# A minibinder against an abasic site processing protein

The target, from Rhodobacterales: MRFRTTKKSKKTGNIIKPSAWNNARDDKLRSASLWKESFIQRRCLVPATSFCEAKGRNPAVYHWFVMRGDDERPPFAFAGMWTLSKYMTKDGPEETETYTFITTTPNEIVKPIHPDRMPVILDPDSYDQWMDGGTDDVVELLKPYPTDQMQIVRQGEGERSDVI

The starting binder: VKKREWRLEIEVSTDPDDGRPVFSAVLTRGTGSKIIFQFEESPPSFEDFLDDTMEFLDQIVRTGNYVLRITEDGIYLVPRRDAR

Predicted complex (target, then binder):
Amino acid sequence: MRFRTTKKSKKTGNIIKPSAWNNARDDKLRSASLWKESFIQRRCLVPATSFCEAKGRNPAVYHWFVMRGDDERPPFAFAGMWTLSKYMTKDGPEETETYTFITTTPNEIVKPIHPDRMPVILDPDSYDQWMDGGTDDVVELLKPYPTDQMQIVRQGEGERSDVI
Amino acid sequence: VKKREWRLEIEVSTDPDDGRPVFSAVLTRGTGSKIIFQFEESPPSFEDFLDDTMEFLDQIVRTGNYVLRITEDGIYLVPRRDAR
Repeated sequence: MRFRTTKKSKKTGNIIKPSAWNNARDDKLRSASLWKESFIQRRCLVPATSFCEAKGRNPAVYHWFVMRGDDERPPFAFAGMWTLSKYMTKDGPEETETYTFITTTPNEIVKPIHPDRMPVILDPDSYDQWMDGGTDDVVELLKPYPTDQMQIVRQGEGERSDVI
Repeated sequence: VKKREWRLEIEVSTDPDDGRPVFSAVLTRGTGSKIIFQFEESPPSFEDFLDDTMEFLDQIVRTGNYVLRITEDGIYLVPRRDAR
């Protein structure tokens, strides 16, 4: 289980850019052996101020999403999980902490750009529930973030980072 | 049920390829709970890194469930009902 992030830091830049490579689908968390223990025991929050999805290939058109609010880039968190991953090095077996995002079906602003999946995004009022709740309680949080609470702030072929 | 406090842990290290500082932050609580600030590129300064981290902590404080406590031994998010 592994995260990939992209951050170009200025005072208000994004903290993280989610990767689709190792994302955990919301509908497989309780059944897949890869995800099941992490979903029970090792949930996490992954802070961000924006995320990116690409439309098409050759060229890809990148679209940057932020949450609406009083601040220009209100922070939010992805619903995540973590585990200790074992891998072999030339010096023998090693362990490292690895993280992933949980994905869900896209809302109406993400769907035209990336119709397959979007990350699960949590409101701040749900952070304690996500971190502390039992698995039956937290599955109710595994849904697309409301369309009317998000916006696109940048798009283009070269827009691979959210520099302001 | 009494909630435990979150402790902020900051690490400053050196990029082995170019010698630039690398900043990371994690909030931990108990044995399994984490808030993970992960940067693919280092912020240009410690002040920018700290500003990004503190903005998220301020969001949590604004929910009304936590207070920020700064002490000589660390920075904590303490549940508002934790009256220790």

The binder's third strand pairs with the target strand bearing Leu45, while its first helix lies over target Pro47, Pro75 and Tyr127. Charged and polar binder residues reach target Glu97, Asp128 and Asp132 around this hydrophobic patch.

All structures are computed, and each change in binding reflects a model's assessment of the interface, not a measurement. Every trial mutates the best binder so far, called the template.

## 1. D17E and E40F

With the loop mutations D17E and E40F, predicted binding is stronger. Neither original residue has a lasting contact. In a shifted pose, Phe40 rests against target Ile16 and Glu17 grazes target Lys10. Added hydrophobic contact is a plausible cause, though neither mutation is tested alone. Both enter the template.

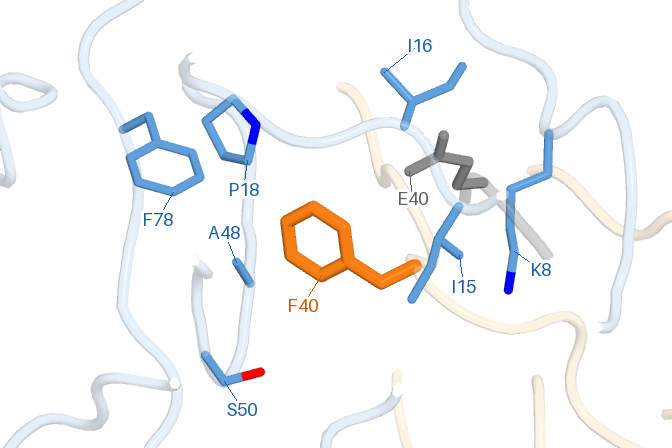
E40F near target Ile16, Ala48 and Phe78, with the old binder overlaid on the new pose (old side chain gray, new orange, target blue). The close-ups each come from a single predicted structure, whose polar contacts are dashed; the text counts only contacts that most of the models share.

## 2. R29F, Q38M and F39L

Together, the loop mutations R29F, Q38M and F39L are expected to hurt badly. In the template, Arg29 forms a salt bridge with target Asp132, Gln38 hydrogen-bonds to target Tyr99, and Phe39 brushes target Lys8. The variant cannot be placed reliably, and the damage cannot be apportioned.

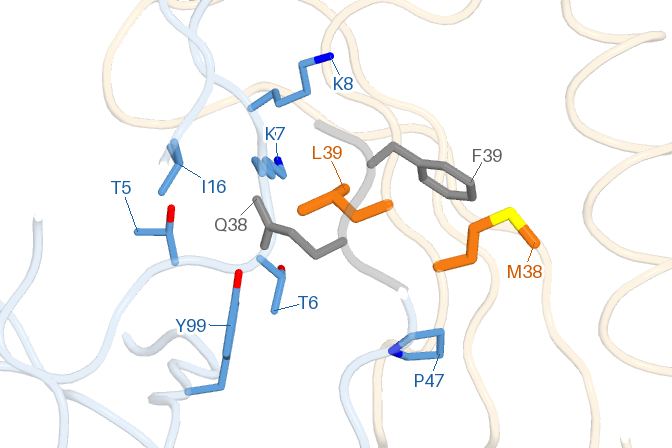
Q38M and F39L overlaid on the earlier pose, near target Lys8, Pro47 and Tyr99.

## 3. R29F

R29F alone is predicted to be strongly deleterious, and again the pose is uncertain. Phenylalanine cannot replace arginine's charge pairing with target Asp132, which probably helps anchor this loop. This mutation could by itself account for the preceding result.

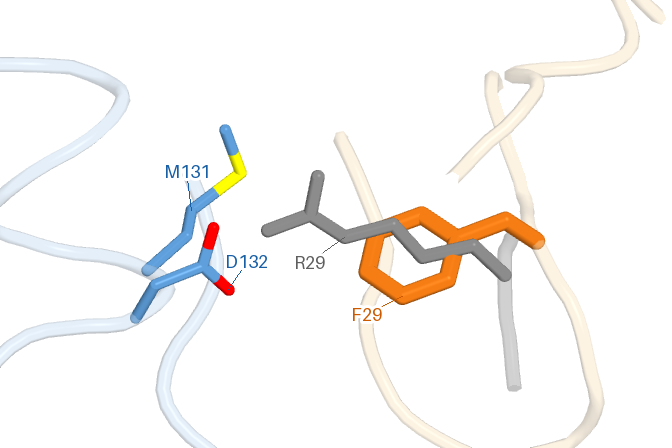
R29F beside target Met131 and Asp132.

## 4. S33M, S42E and Y66R

Under S33M, S42E and Y66R, the modelled interface deteriorates sharply. Loop residue Ser33 hydrogen-bonds to the backbone of target Met131, which Met33 merely skims. Glu42 loses serine's faint contact with target Lys8. On the fourth strand, Arg66 replaces tyrosine's hydrogen bond to target Asp128 with a salt bridge.

The pose shifts, parting binder Phe40 from target Ile16 and breaking the backbone bond between binder Lys34 and target Leu45. The new salt bridge apparently cannot offset these losses.

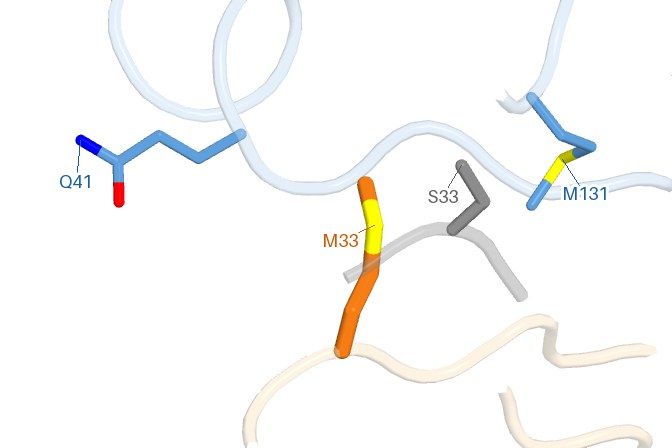
S33M near target Gln41 and Met131, with the old binder overlaid on the new pose.

## 5. I35L and I36T

Predicted binding is far weaker with I35L and I36T, both in the third strand. Ile35 normally covers target Leu45 and Pro47, while Ile36 meets target Cys44 and Tyr99 and bonds to the Leu45 backbone. No dependable pose emerges. Leucine's different branching or threonine's smaller, polar side chain may spoil this fit.

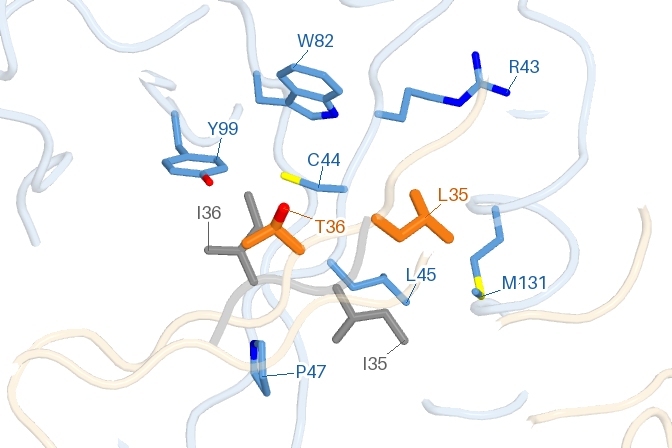
I35L and I36T among target Cys44, Leu45, Pro47 and Tyr99.

## 6. G32Y, K34L and Q38S

The variant carrying G32Y, K34L and Q38S is predicted to bind much worse, and its placement is unresolved. In the template, the Gly32 backbone bonds to target Trp82, strand residue Lys34 lies along that ring and pairs with target Glu97, and Gln38 bonds to target Tyr99. Crowding the glycine loop, removing the charge or shortening residue 38 could each contribute.

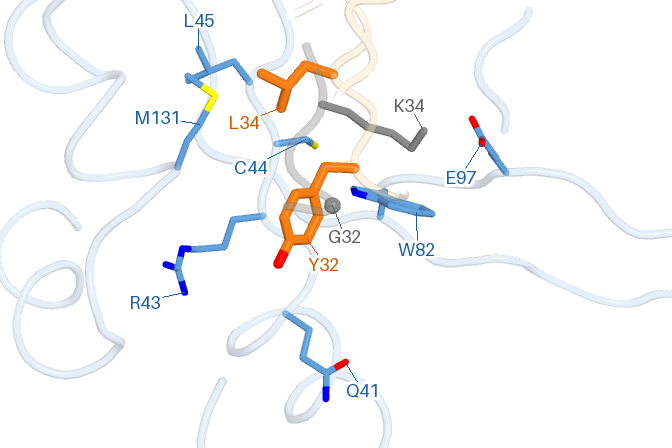
G32Y and K34L overlaid on the earlier pose, near target Trp82 and Glu97.

## 7. S33F, K34V and F56M

Combining S33F, K34V and F56M is expected to hurt severely. The mutations remove Ser33's bond to target Met131, Lys34's salt bridge to target Glu97, and the helix's Phe56 ring, which sits among target Pro47, Pro75, Ala77 and Tyr127. Without a trustworthy pose, none can be singled out.

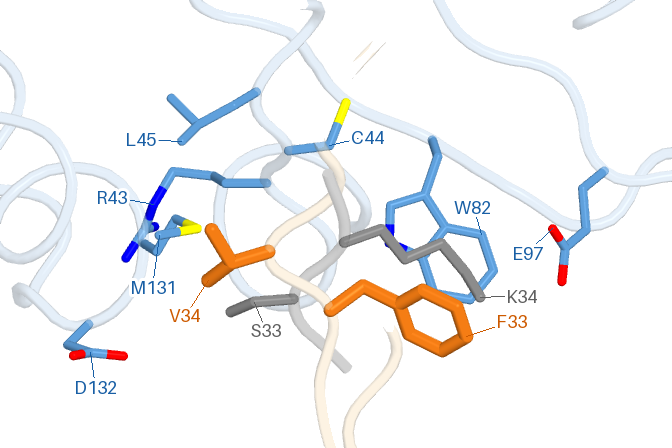
S33F and K34V overlaid on the earlier pose, near target Trp82, Glu97 and Met131.

## 8. Q38D

The modelled interface improves with Q38D, which joins the template. Like glutamine, the aspartate in this loop touches target Tyr99 and hydrogen-bonds to it. The pose shifts, separating binder Phe40 from target Ile16 and binder Thr63 from target Pro124. A carboxylate may accept the tyrosine's hydrogen bond better, but the contacts alone do not explain the gain.

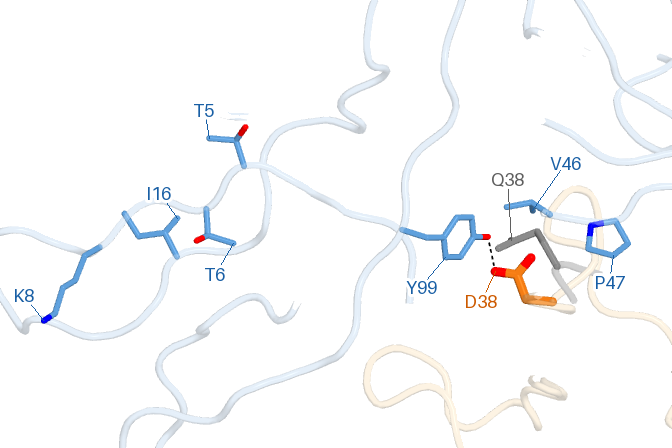
Q38D near target Lys8, Val46 and Tyr99.

## 9. R29Q and S42Y

R29Q with S42Y makes predicted binding much weaker. Gln29 only grazes target Asp132, and Tyr42 exchanges the hydrogen bond Ser42 now makes to target Ser161 for a glancing contact with target Lys10. In the altered pose, binder Asp18 gains a salt bridge to that lysine. Considered alongside R29F, the result suggests that position 29 needs its charge, although Tyr42 may share responsibility.

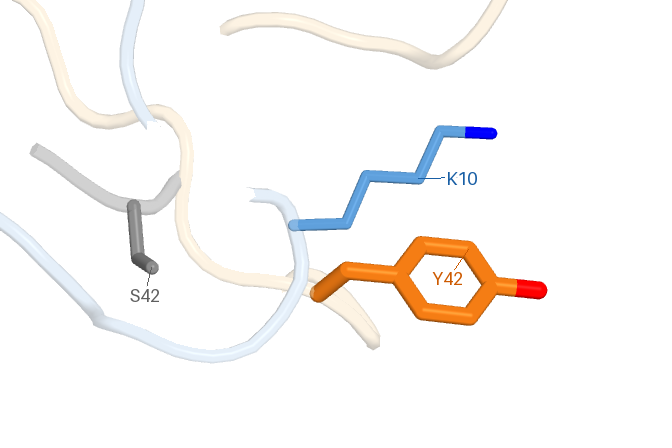
S42Y near target Lys10, with the old binder overlaid on the new pose.

## 10. D38L and D52E

The pair D38L and D52E is predicted to be deleterious. Leu38 nestles against target Val46 and Tyr99 but cannot hydrogen-bond to the tyrosine. In the helix, Glu52 loses aspartate's marginal contact with target Thr49, and the pose moves. Hydrophobic contact seems a poor substitute for the polar bond at position 38, though the mutations are not separated.

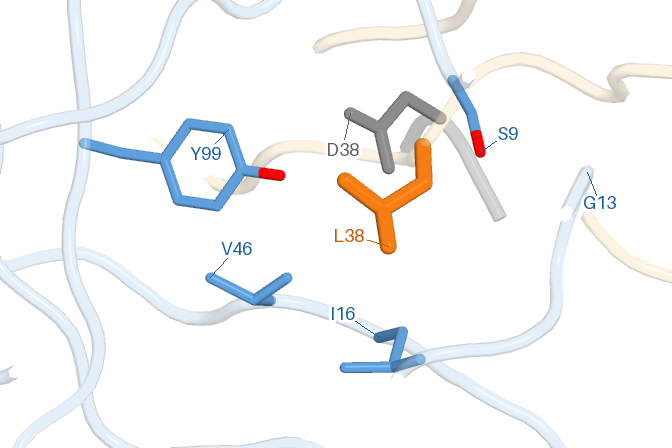
D38L beside target Val46 and Tyr99.

## 11. T28R, F40R and S42R

With T28R, F40R and S42R, the design is predicted to bind worse. On the second strand, previously idle position 28 gains a salt bridge to target Glu97. However, Phe40, by now seated against target Phe78 and Phe101, becomes an arginine close to the like-charged target Arg4. Arg42 loses the bond to target Ser161 as the pose shifts. Trading aromatic contact for repulsion is a likely cost.

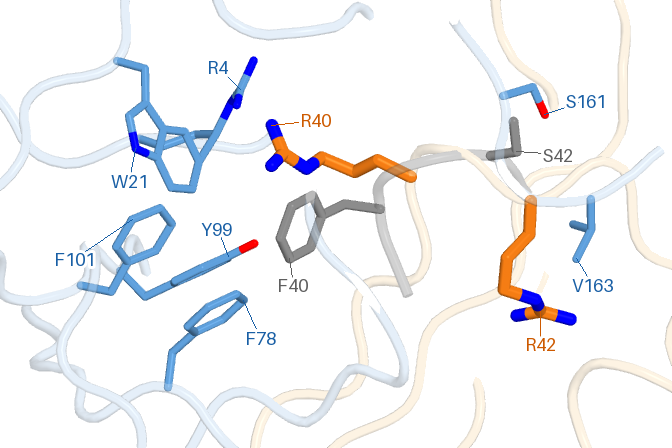
F40R and S42R near target Arg4, Phe78, Phe101 and Ser161.

## 12. S33A, S42R and P44M

The loop mutations S33A, S42R and P44M are together expected to help, and all enter the template. Ala33 gives up serine's hydrogen bond but stays against target Met131, which binder Ile35 now also reaches. Arg42 leaves target Ser161 to lie along Asp162 and Ile164, and binder Glu41 gains a backbone bond to that aspartate. Met44, like the proline, has no persistent contact.

Credit cannot be divided, but Arg42 is evidently acceptable in this setting, where Phe40 is retained.

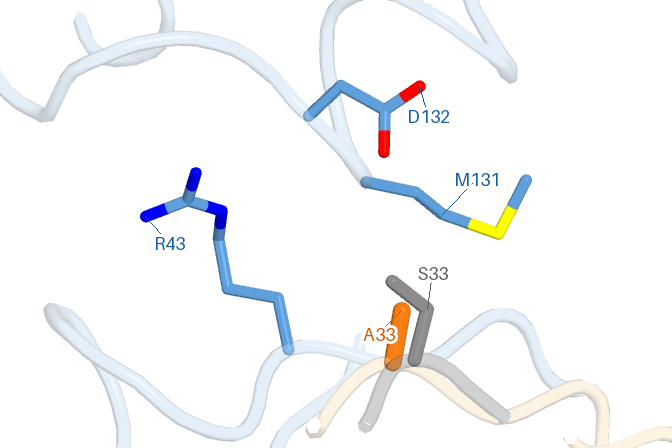
S33A near target Arg43, Met131 and Asp132.

## 13. E41D

E41D is predicted to be neutral and is not kept. The shorter loop residue loses its contact with target Trp64 and its backbone bond to Asp162, just brushing Arg160 and Ser161. New contacts may compensate: binder Arg42 bonds to target Thr49, and binder Val22 meets target Ile15.

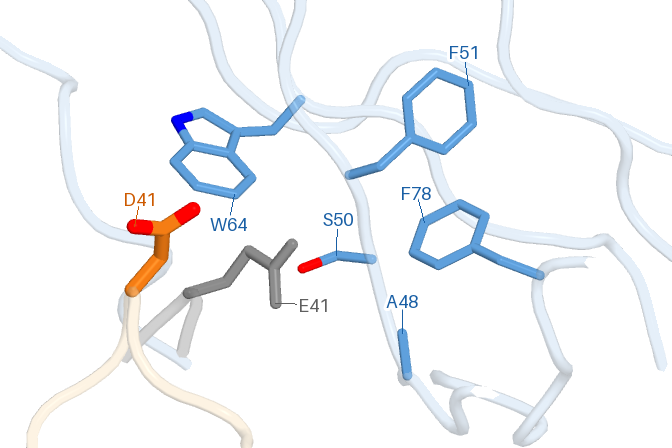
E41D near target Ser50, Trp64 and Phe78.

## 14. D52L

D52L leaves predicted binding essentially unchanged, so the template stands. This helix position now makes fuller contact with target Thr49, and binder Phe39 reaches it too. Meanwhile, binder Gln59 loses its contact with target Pro124 and its hydrogen bond to Tyr127. The gains and losses may cancel.

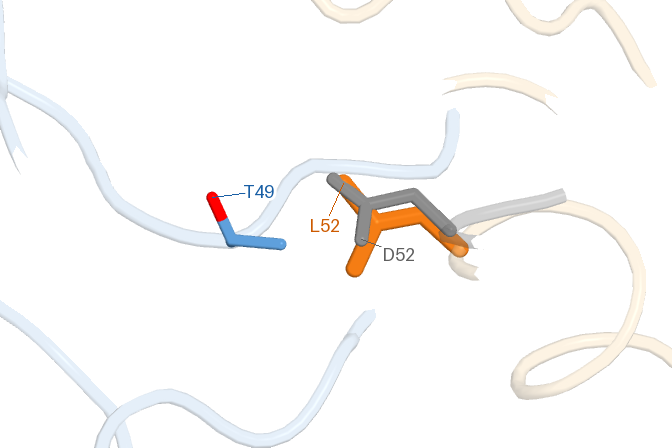
D52L beside target Thr49.

## 15. K34P

The modelled interface deteriorates greatly with K34P. Lys34 makes backbone bonds to target Arg43 and Leu45, lies against Trp82 and pairs with Glu97. Proline retains only a nonionic contact with Glu97. Lacking both charge and a backbone NH, it probably undoes the strand pairing and salt bridge together. The pose shifts, also detaching binder Gly32 from target Trp82 and binder Phe40 from target Phe101.

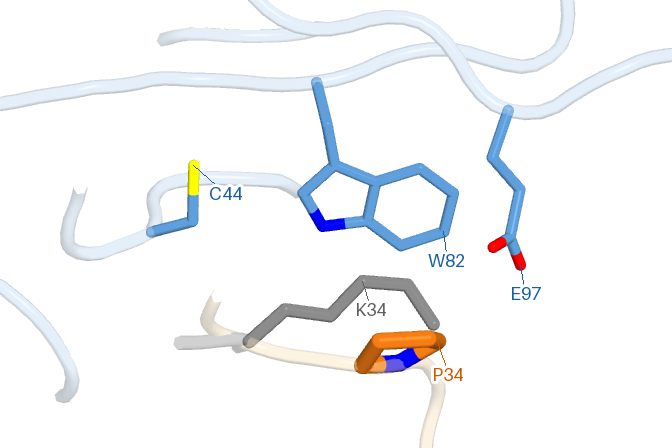
K34P near target Cys44, Trp82 and Glu97.

## What the target wants

The best design comes from trial 12 and carries D17E, S33A, Q38D, E40F, S42R and P44M. It is predicted to bind far better than the starting binder, with a confidently modelled interface.

Its sequence: VKKREWRLEIEVSTDPEDGRPVFSAVLTRGTGAKIIFDFFERPMSFEDFLDDTMEFLDQIVRTGNYVLRITEDGIYLVPRRDAR

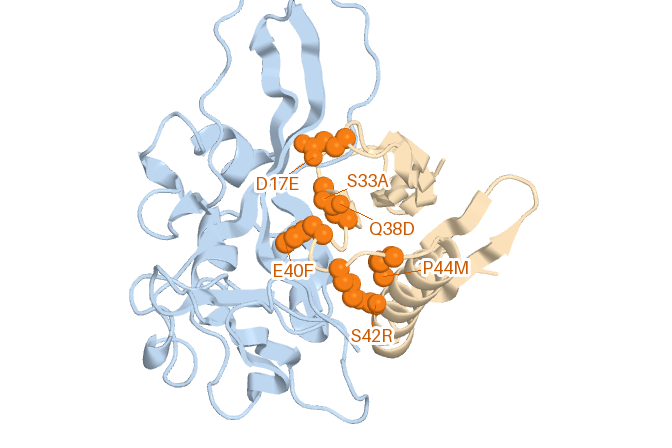
The final complex, with the target pale blue, the binder pale orange and side chains that differ from the start as orange spheres.

The predictions favor an intact binder strand paired with target Arg43 and Leu45, with Lys34 reaching target Glu97 and isoleucines at 35 and 36 covering the hydrophobic surface. They also favor Arg29 opposite target Asp132 and Asp38 bonded to target Tyr99. Single mutations support the choices at 29, 34 and 38.

Evidence from combined mutations is less direct. It points to a small residue at 33, an aromatic ring at 40 against target Phe101, and retaining Gly32, Phe56 and Tyr66. Arginine is accommodated at 42, while positions 41 and 52 tolerate the substitutions tried.

The predictions argue against proline in the paired strand, losing the positive charge at 29 or 34, and placing arginine at 40 near target Arg4. A new salt bridge elsewhere does not appear to repay disruption of these contacts.